The target is a response regulator from Sphingomonas piscis.

Target sequence: MHALIIEDDWLIADLIQGGLSDLGYTSFDVARNEDEAVSLAEERCPELITADGRLTDGSGVGAVRSICENRQIPVVFITGDQTPIVKIVPDAIIVDKPFRTDDLKEAVGVALTKRITFRRLHGE

Starting minibinder, 66 residues: MSSKNKSKEERLEILLEQFEYLARRQYRRYKKKNGADTSIDYEEFFKKNGKLFFKYFLRLYYIWMN

The two are predicted to dock like this:
């Protein structure tokens, strides 16, 4: 199973990769910005995306919307502030920072059983 | 729920838990790279890499406790 981790901090990305490895993911891409995330997802379509809500250069929500434009990929958002995410994706699956590994694992389980709609609040 | 709503004590507890997870994950990588011949247990590995783990702790503290 292949996962894409969108996170610009290497320690946080490594904690996320550890939790996903415990769930049986064996292949990973790590993107530090939106352009890398889109590029890596085009090279190898992920079966799961974990996305920071904020990146130093860009937005995790923007990256997910681009990647998932025509594909329904499970997504977990990992953020210190869920407000900007929920405004765009009201049913987002969110893990708050700081997080426990078990919280991440639970959120992934929920994401695998749910579909998330990536449209604007007004149905655009 | 926002991390801003977690108490300082709860955030510190999570930080310590995740730091230990990170440190043990680094030890598992070390063992994989060096194979079954490694004689160093986790405690010895942690001590030998004390400066690195201190830097990791400070970085996690900065990220998680702001």
């Amino acid at each position: 199973m292949h996962a894409l981790i969108i996170e610009d901090d290497w320690l946080i990305a490594d904690l996320i990769q550890g939790g996903l490895s415990d769930l049986g993911y064996t292949s990973f891409d790590v993107a530090r910005n939106e352009d890398e995330a889109v590029s890596l997802a085009e090279e190898r379509c992920p079966e799961l995306i974990t996305a920071d809500g904020r990146l130093t250069d860009g937005s995790g929500v923007g990256a997910v919307r681009s990647i998932c434009e025509n594909r329904q990929i499970p997504v977990v958002f990992i953020t210190g502030d869920q407000t900007p995410i929920v405004k765009i994706v009201p049913d987002a699956i969110i893990v708050d920072k700081p997080f426990r590994t078990d919280d991440l694992k639970e959120a992934v389980g929920v994401a695998l059983t749910k579909r998330i709609t990536f449209r604007r609040l007004h149905g655009e | 729920m926002s991390s801003k709503n977690k108490s300082k004590e709860e955030r510190l507890e999570i930080l310590l838990e995740q730091f230990e997870y990170l440190a043990r994950r680094q030890y598992r990588r070390y063992k994989k790279k060096n194979g079954a011949d490694t004689s160093i247990d986790y405690e010895e590995f942690f001590k030998k890499n004390g400066k690195l783990f201190f830097k990791y702790f400070l970085r996690l503290y900065y990220i998680w406790m702001n």

Every structure and every effect on binding described here comes from computational prediction, and none has been measured.

## Step 1: L22E

Variant L22E is predicted to be a weaker binder than the starting design, which serves as the first reference. Binder Leu22, in helix 1, rests against Leu11 and Leu15 on a target helix. Glutamate still reaches both, but it brings a negative charge onto this nonpolar patch and close to target Asp14. Repulsion and the poorer hydrophobic match are plausible causes. Leu22 stays.

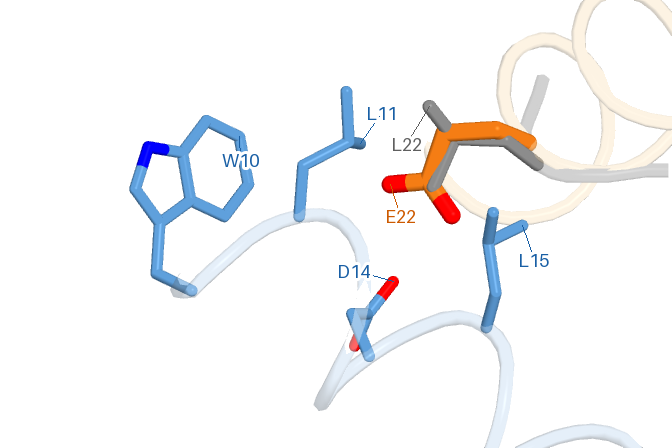
L22E beside target Trp10, Leu11, Asp14 and Leu15, with the old side chain in gray, the new one in orange and target residues in blue. Each close-up shows one of several predicted models, with close polar atoms joined by dashes; the text goes by what most predictions agree on, which may be fewer bonds.

## Step 2: E13D and E17R

With E13D and E17R, the binder is expected to hold the target more loosely than the reference does. Glu13 and Glu17 of binder helix 1 both form salt bridges with Arg100 in a target loop. The variant cannot be placed reliably on the target, so its contacts are unknown. Aspartate shortens the reach at position 13, and arginine at 17 would set a positive charge against another. Either could be responsible, and neither is kept.

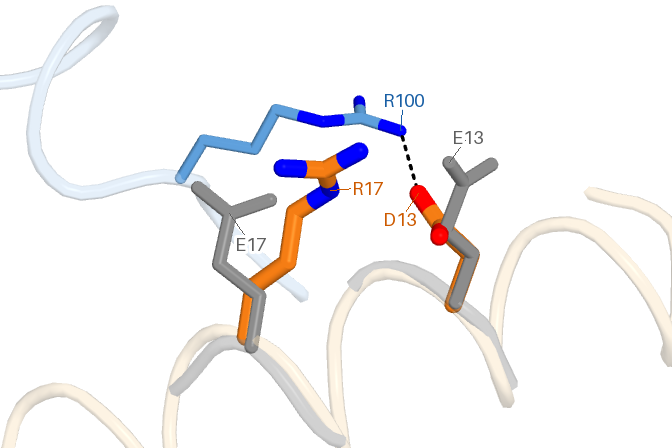
E17R and E13D, shown with target Arg100.

## Step 3: I14V and R25K

Against the target, the I14V/R25K form is predicted to perform far worse than the reference. In binder helix 1, Ile14 lies against the target loop at Pro98, Phe99 and Arg100, while Arg25 forms a salt bridge with target Asp14 and touches target Gly18. No dependable bound structure emerges for the variant. Both replacements are conservative, yet valine offers less surface, and lysine lacks the broad hydrogen-bonding head of arginine. Their effects cannot be separated, and both are dropped.

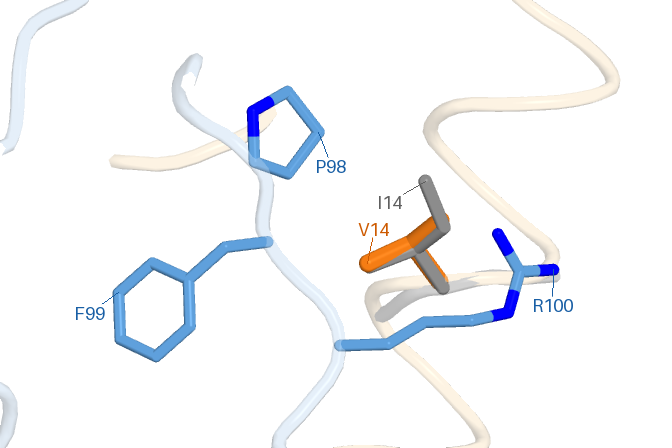
I14V next to target Pro98, Phe99 and Arg100.

## Step 4: Q18W

In the prediction, the Q18W mutant looks like a setback. Gln18 of binder helix 1 sits against target Leu15, and with tryptophan there the binder's placement becomes uncertain. A leucine neighbour might seem to invite a hydrophobic partner, but the site may have too little room for a rigid indole ring. Gln18 is retained.

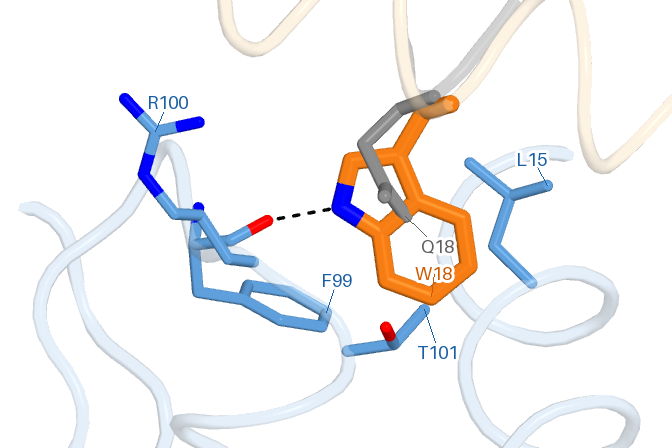
Q18W among target Leu15, Phe99, Arg100 and Thr101.

## Step 5: L22V

L22V appears to impair modelled binding. Valine at binder position 22 touches target Leu11 and Leu15, just as leucine does. Elsewhere, binder Trp64 gains target Leu15 and loses target Lys97. These contacts do not clearly explain the decline, though a shorter, beta-branched side chain may fill the site less well and is less favorable in a helix. The starting design remains the reference.

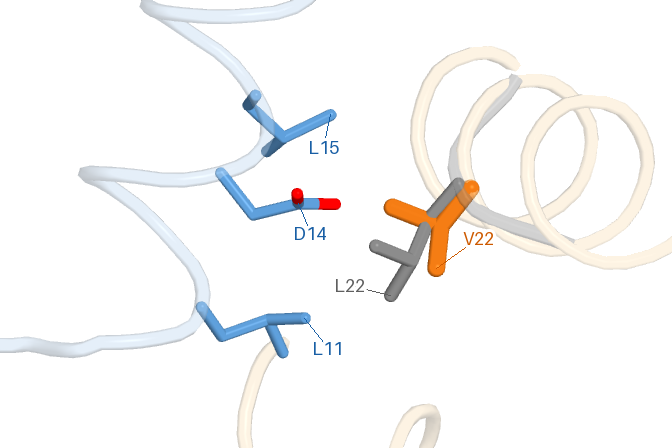
L22V with target Leu11, Asp14 and Leu15.

## Step 6: Y21F and W64F

Variant Y21F/W64F behaves as an improved binder in the prediction. In binder helix 1, Tyr21 hydrogen-bonds to target Asp22 and to the backbone of target Gly18 and Gly19. Phenylalanine gives up those bonds but keeps the ring against target Gly18 and Thr101. In binder helix 2, Trp64 touches target Ile12, Lys97, Pro98 and Phe99, whereas the smaller Phe64 retains only Ile12 and Pro98. Binder Lys6 also gains a hydrogen bond to the backbone of target Pro98.

The tyrosine's hydrogen bonds may barely repay the cost of removing water from its hydroxyl, or a smaller residue at 64 may let the binder settle better. Neither replacement can be credited alone, and both enter the new reference.

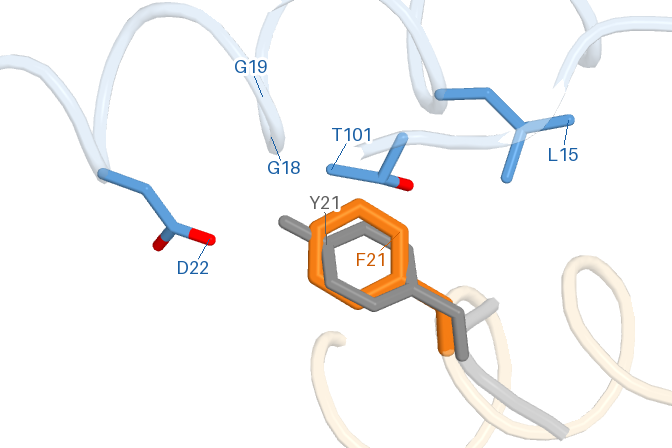
Y21F near target Leu15, Gly18, Gly19, Asp22 and Thr101.

## Step 7: I14T and R25H

With I14T and R25H, binding is predicted to be much looser than for the reference. The variant has no trustworthy docked arrangement, so only the old contacts offer clues. Threonine would put a smaller, more polar group where binder Ile14 meets target Pro98, Phe99 and Arg100. Histidine, shorter than arginine and mostly uncharged, is unlikely to reproduce the salt bridge from binder Arg25 to target Asp14. As in step 3, at least one of these positions seems sensitive. Both replacements are discarded.

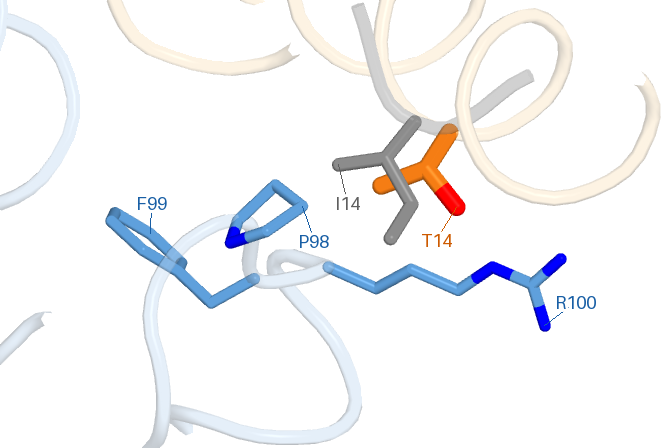
I14T alongside target Pro98, Phe99 and Arg100.

## Step 8: F21M

Against the target, the F21M form is computed to perform far worse than the reference. Binder Phe21 covers target Gly18 and Thr101, and methionine keeps only Thr101. Binder Arg25 gains packing and a backbone hydrogen bond with target Asp14, but binder Gln18 loses target Arg100 and binder Leu22 loses target Asp14. Glycine leaves a flat, open spot on a helix, which an aromatic ring probably covers better than a flexible chain. Phe21 stays.

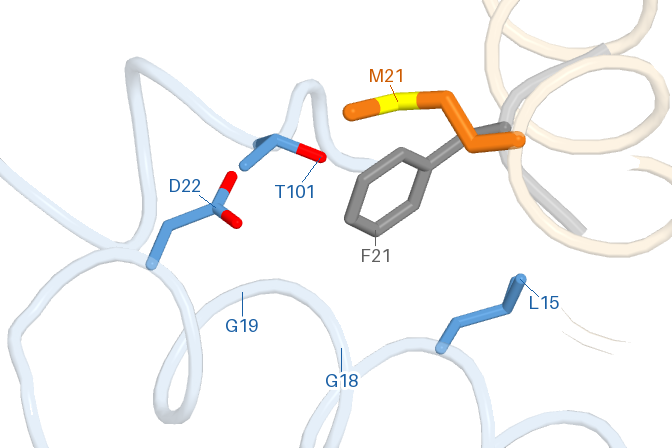
F21M shown with target Leu15, Gly18, Gly19, Asp22 and Thr101.

## Step 9: L22D and F64Y

The L22D/F64Y mutant looks like a large loss in predicted binding. In the reference, binder Leu22 touches target Asp14, and binder Phe64 touches target Ile12 and Pro98. How the variant sits is unresolved. Aspartate would place like charges together, as glutamate does in step 1, and tyrosine would add a hydroxyl to a nonpolar contact. Both are possible liabilities, and neither goes forward.

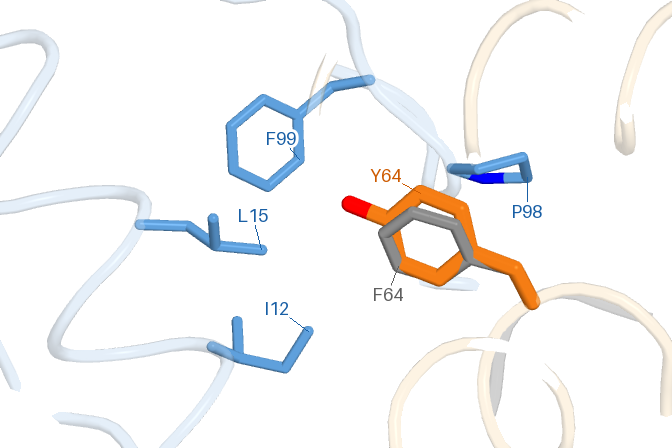
F64Y near target Ile12, Leu15, Pro98 and Phe99.

## Step 10: S3I and Q18F

Together, S3I and Q18F appear to impair predicted binding severely. Ser3, in the binder's N-terminal loop, has no persistent contact with the target. Binder Gln18, in the current reference, lies against target Leu15 and Arg100 and hydrogen-bonds to target Thr101 and the backbone of target Phe99.

The variant yields no reliable complex. A phenyl ring cannot make those hydrogen bonds, and the result with tryptophan in step 4 also suggests that bulky aromatics fit poorly here, although a contribution from S3I is not excluded. The reference is unchanged.

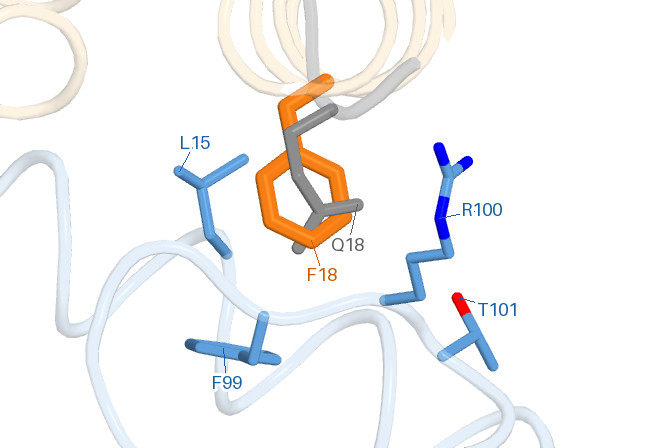
Q18F with target Leu15, Phe99, Arg100 and Thr101.

## Step 11: Y56W

Variant Y56W is predicted to be a better binder than the reference. Tyr56 in binder helix 2 contacts target Trp10 and Leu11. Tryptophan keeps only Leu11 in this structure, while binder Arg25 gains a hydrogen bond to the backbone of target Asp14. The broader ring may shield target Leu11 more fully, but the local contacts alone do not account for the gain. Trp56 joins the reference.

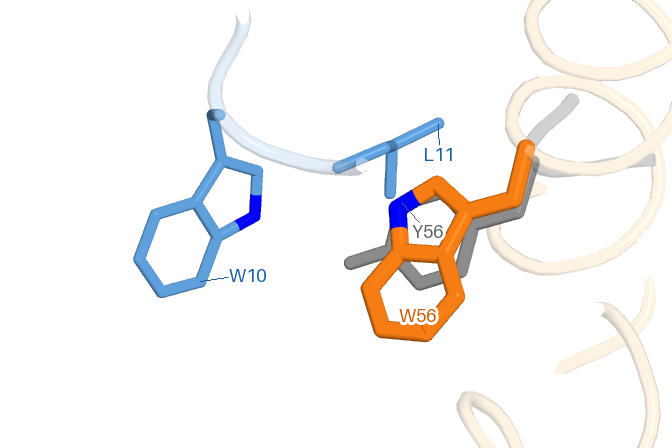
Y56W beside target Trp10 and Leu11.

## Step 12: S2F and F64I

With S2F and F64I, the binder is expected to hold the target more tightly. Position 2, in the binder's N-terminal loop, makes no lasting target contact as either serine or phenylalanine. At binder position 64, isoleucine keeps target Pro98 and gives up target Ile12. Binder Ile14 also loses target Phe99, and binder Gln18 loses its contact with target Arg100 and its hydrogen bond to target Thr101.

These losses do not explain an improvement. A compact aliphatic side chain may suit the surface at target Pro98, but this step does not isolate it. Both replacements are carried into the reference.

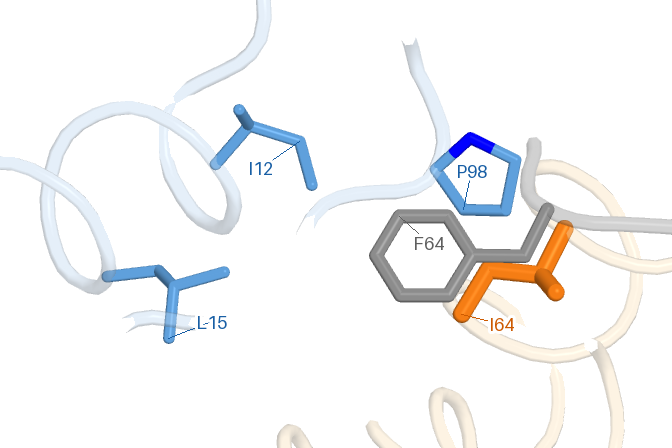
F64I with target Ile12, Leu15 and Pro98.

## Step 13: R11L and L22F

Against the target, the R11L/L22F form is predicted to fare far worse than the reference. At position 11 of binder helix 1, leucine touches target Pro98 as arginine does. Binder Leu22 contacts target Leu11, Asp14 and Leu15, and phenylalanine trades Leu15 for target Trp10.

Elsewhere, binder Lys6, Phe21 and Trp56 lose their packing against target Pro98, Leu15 and Leu11, respectively. New hydrogen bonds join binder Gln18 to target Thr101 and binder Gln26 to target Asp14. The larger ring may be displacing its neighbours, though R11L could share the blame. Both are rejected.

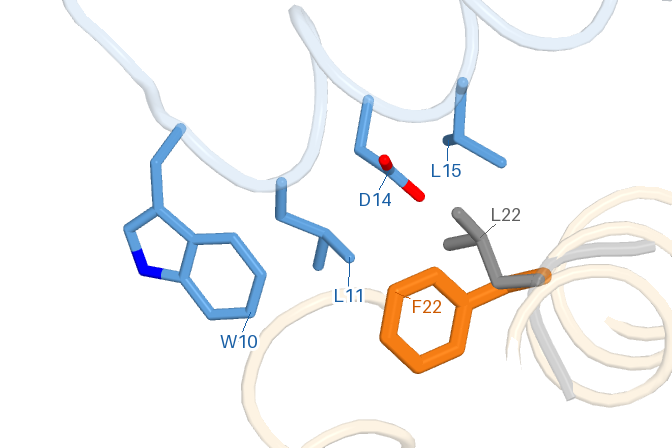
L22F among target Trp10, Leu11, Asp14 and Leu15.

## Step 14: R11K

The R11K mutant looks like a wash in predicted binding. Binder Arg11 leans on target Pro98, whereas lysine only grazes it. That contact seems to matter little, at least while the positive charge is preserved. The reference keeps Arg11.

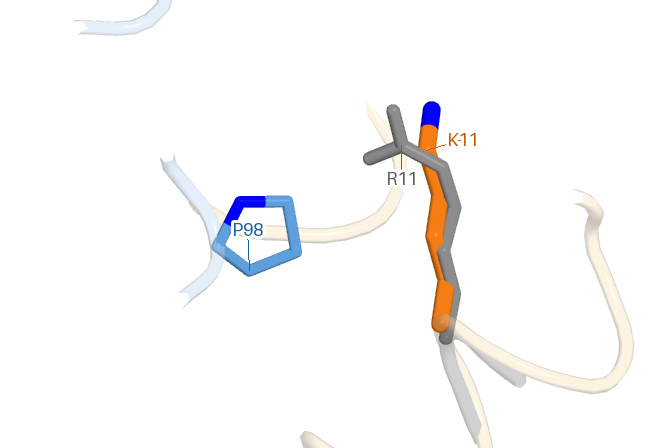
R11K next to target Pro98.

## Step 15: K4A and I64F

K4A with I64F appears to weaken computed binding. Binder position 4, in the N-terminal loop, has no stable target contact before or after. Phenylalanine at binder position 64 keeps target Pro98 and recovers target Ile12. Binder Ile14 regains target Phe99, and binder Gln18 regains target Arg100 and its hydrogen bond to target Thr101, while binder Phe21 loses touch with Thr101. Restoring the contacts lost in step 12 thus comes with a poorer prediction. Neither replacement is adopted.

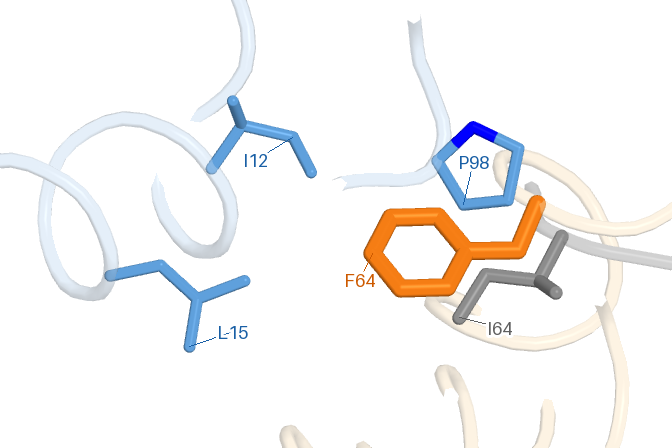
I64F near target Ile12, Leu15 and Pro98.

## Step 16: M1S and K4A

Variant M1S/K4A is modelled as a binder roughly equivalent to the reference. In the binder's N-terminal loop, Met1 and Lys4 have no consistent target partner. Ser1 merely brushes target Gln82, and Ala4 finds no steady contact. Because K4A is tolerated here, I64F is the likelier cause of the decline in step 15. The reference stands.

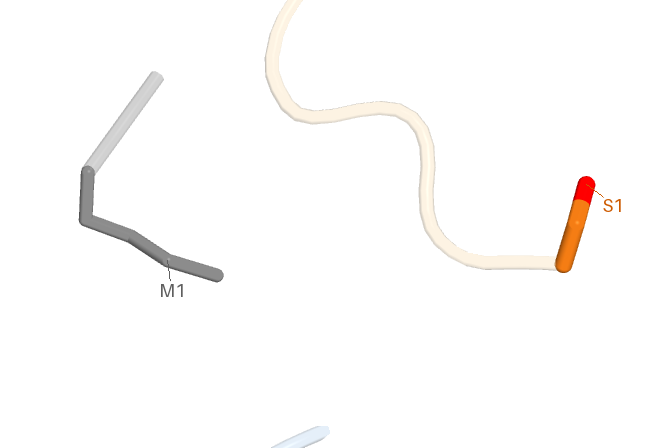
M1S, with the old binder laid onto the new pose and no target residue close enough to be drawn.

## Best design

The best design comes from step 12 and carries S2F, Y21F, Y56W and W64I, the last by way of phenylalanine. It is predicted to bind far better than the starting design, and its interface is modelled with confidence.

Final sequence: MFSKNKSKEERLEILLEQFEFLARRQYRRYKKKNGADTSIDYEEFFKKNGKLFFKWFLRLYYIIMN

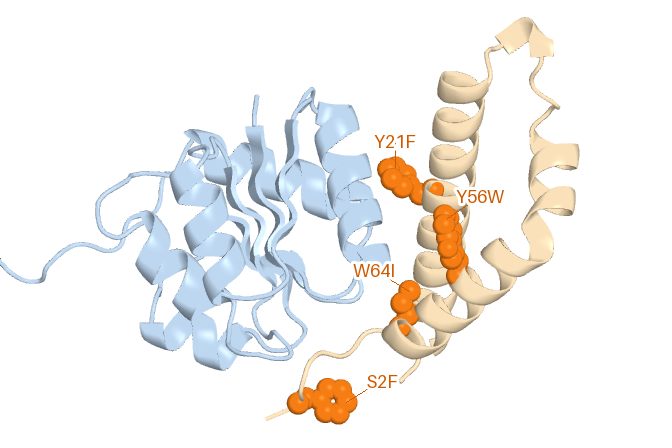
The whole final complex, with the target in pale blue, the binder in pale orange and the side chains that differ from the start as orange spheres.

## What the target wants

The predictions favor a closely fitted nonpolar face against the target helix running through Trp10 to Gly18. Binder position 21 does best with phenylalanine, whose ring covers target Leu15, Gly18 and Thr101. Binder position 22 does best with leucine, against target Leu11, Asp14 and Leu15. In binder helix 2, tryptophan is preferred to tyrosine at 56, and in the final complex it meets target Trp10 and Leu11. Isoleucine appears preferable at 64, beside target Pro98, although that position was only changed alongside others. Binder Leu60 and Ile63, never varied, contact target Leu11 and Ile12, respectively.

Along the target loop, the favored designs keep binder Ile14 against Pro98 and Arg100, and a slender, polar Gln18 hydrogen-bonded to the backbone of target Phe99. They also keep complementary charges: binder Glu13 and Glu17 with target Arg100, binder Arg25 and Arg29 with target Asp14, and binder Arg59 with target Asp9. The evidence for positions 13, 14, 17 and 25 comes from paired replacements, and Arg29 and Arg59 are untested. Binder positions 1 and 4 seem tolerant, and 11 accepts lysine.

On the binder, the predictions argue against acidic or smaller residues at 22, and possibly bulkier ones, as well as methionine at 21 and large aromatics at 18. They also disfavor shortening the side chains at 14 and 25 together, or disturbing the glutamates that face target Arg100. Overall, they favor matching each site's shape and charge over simply adding contacts.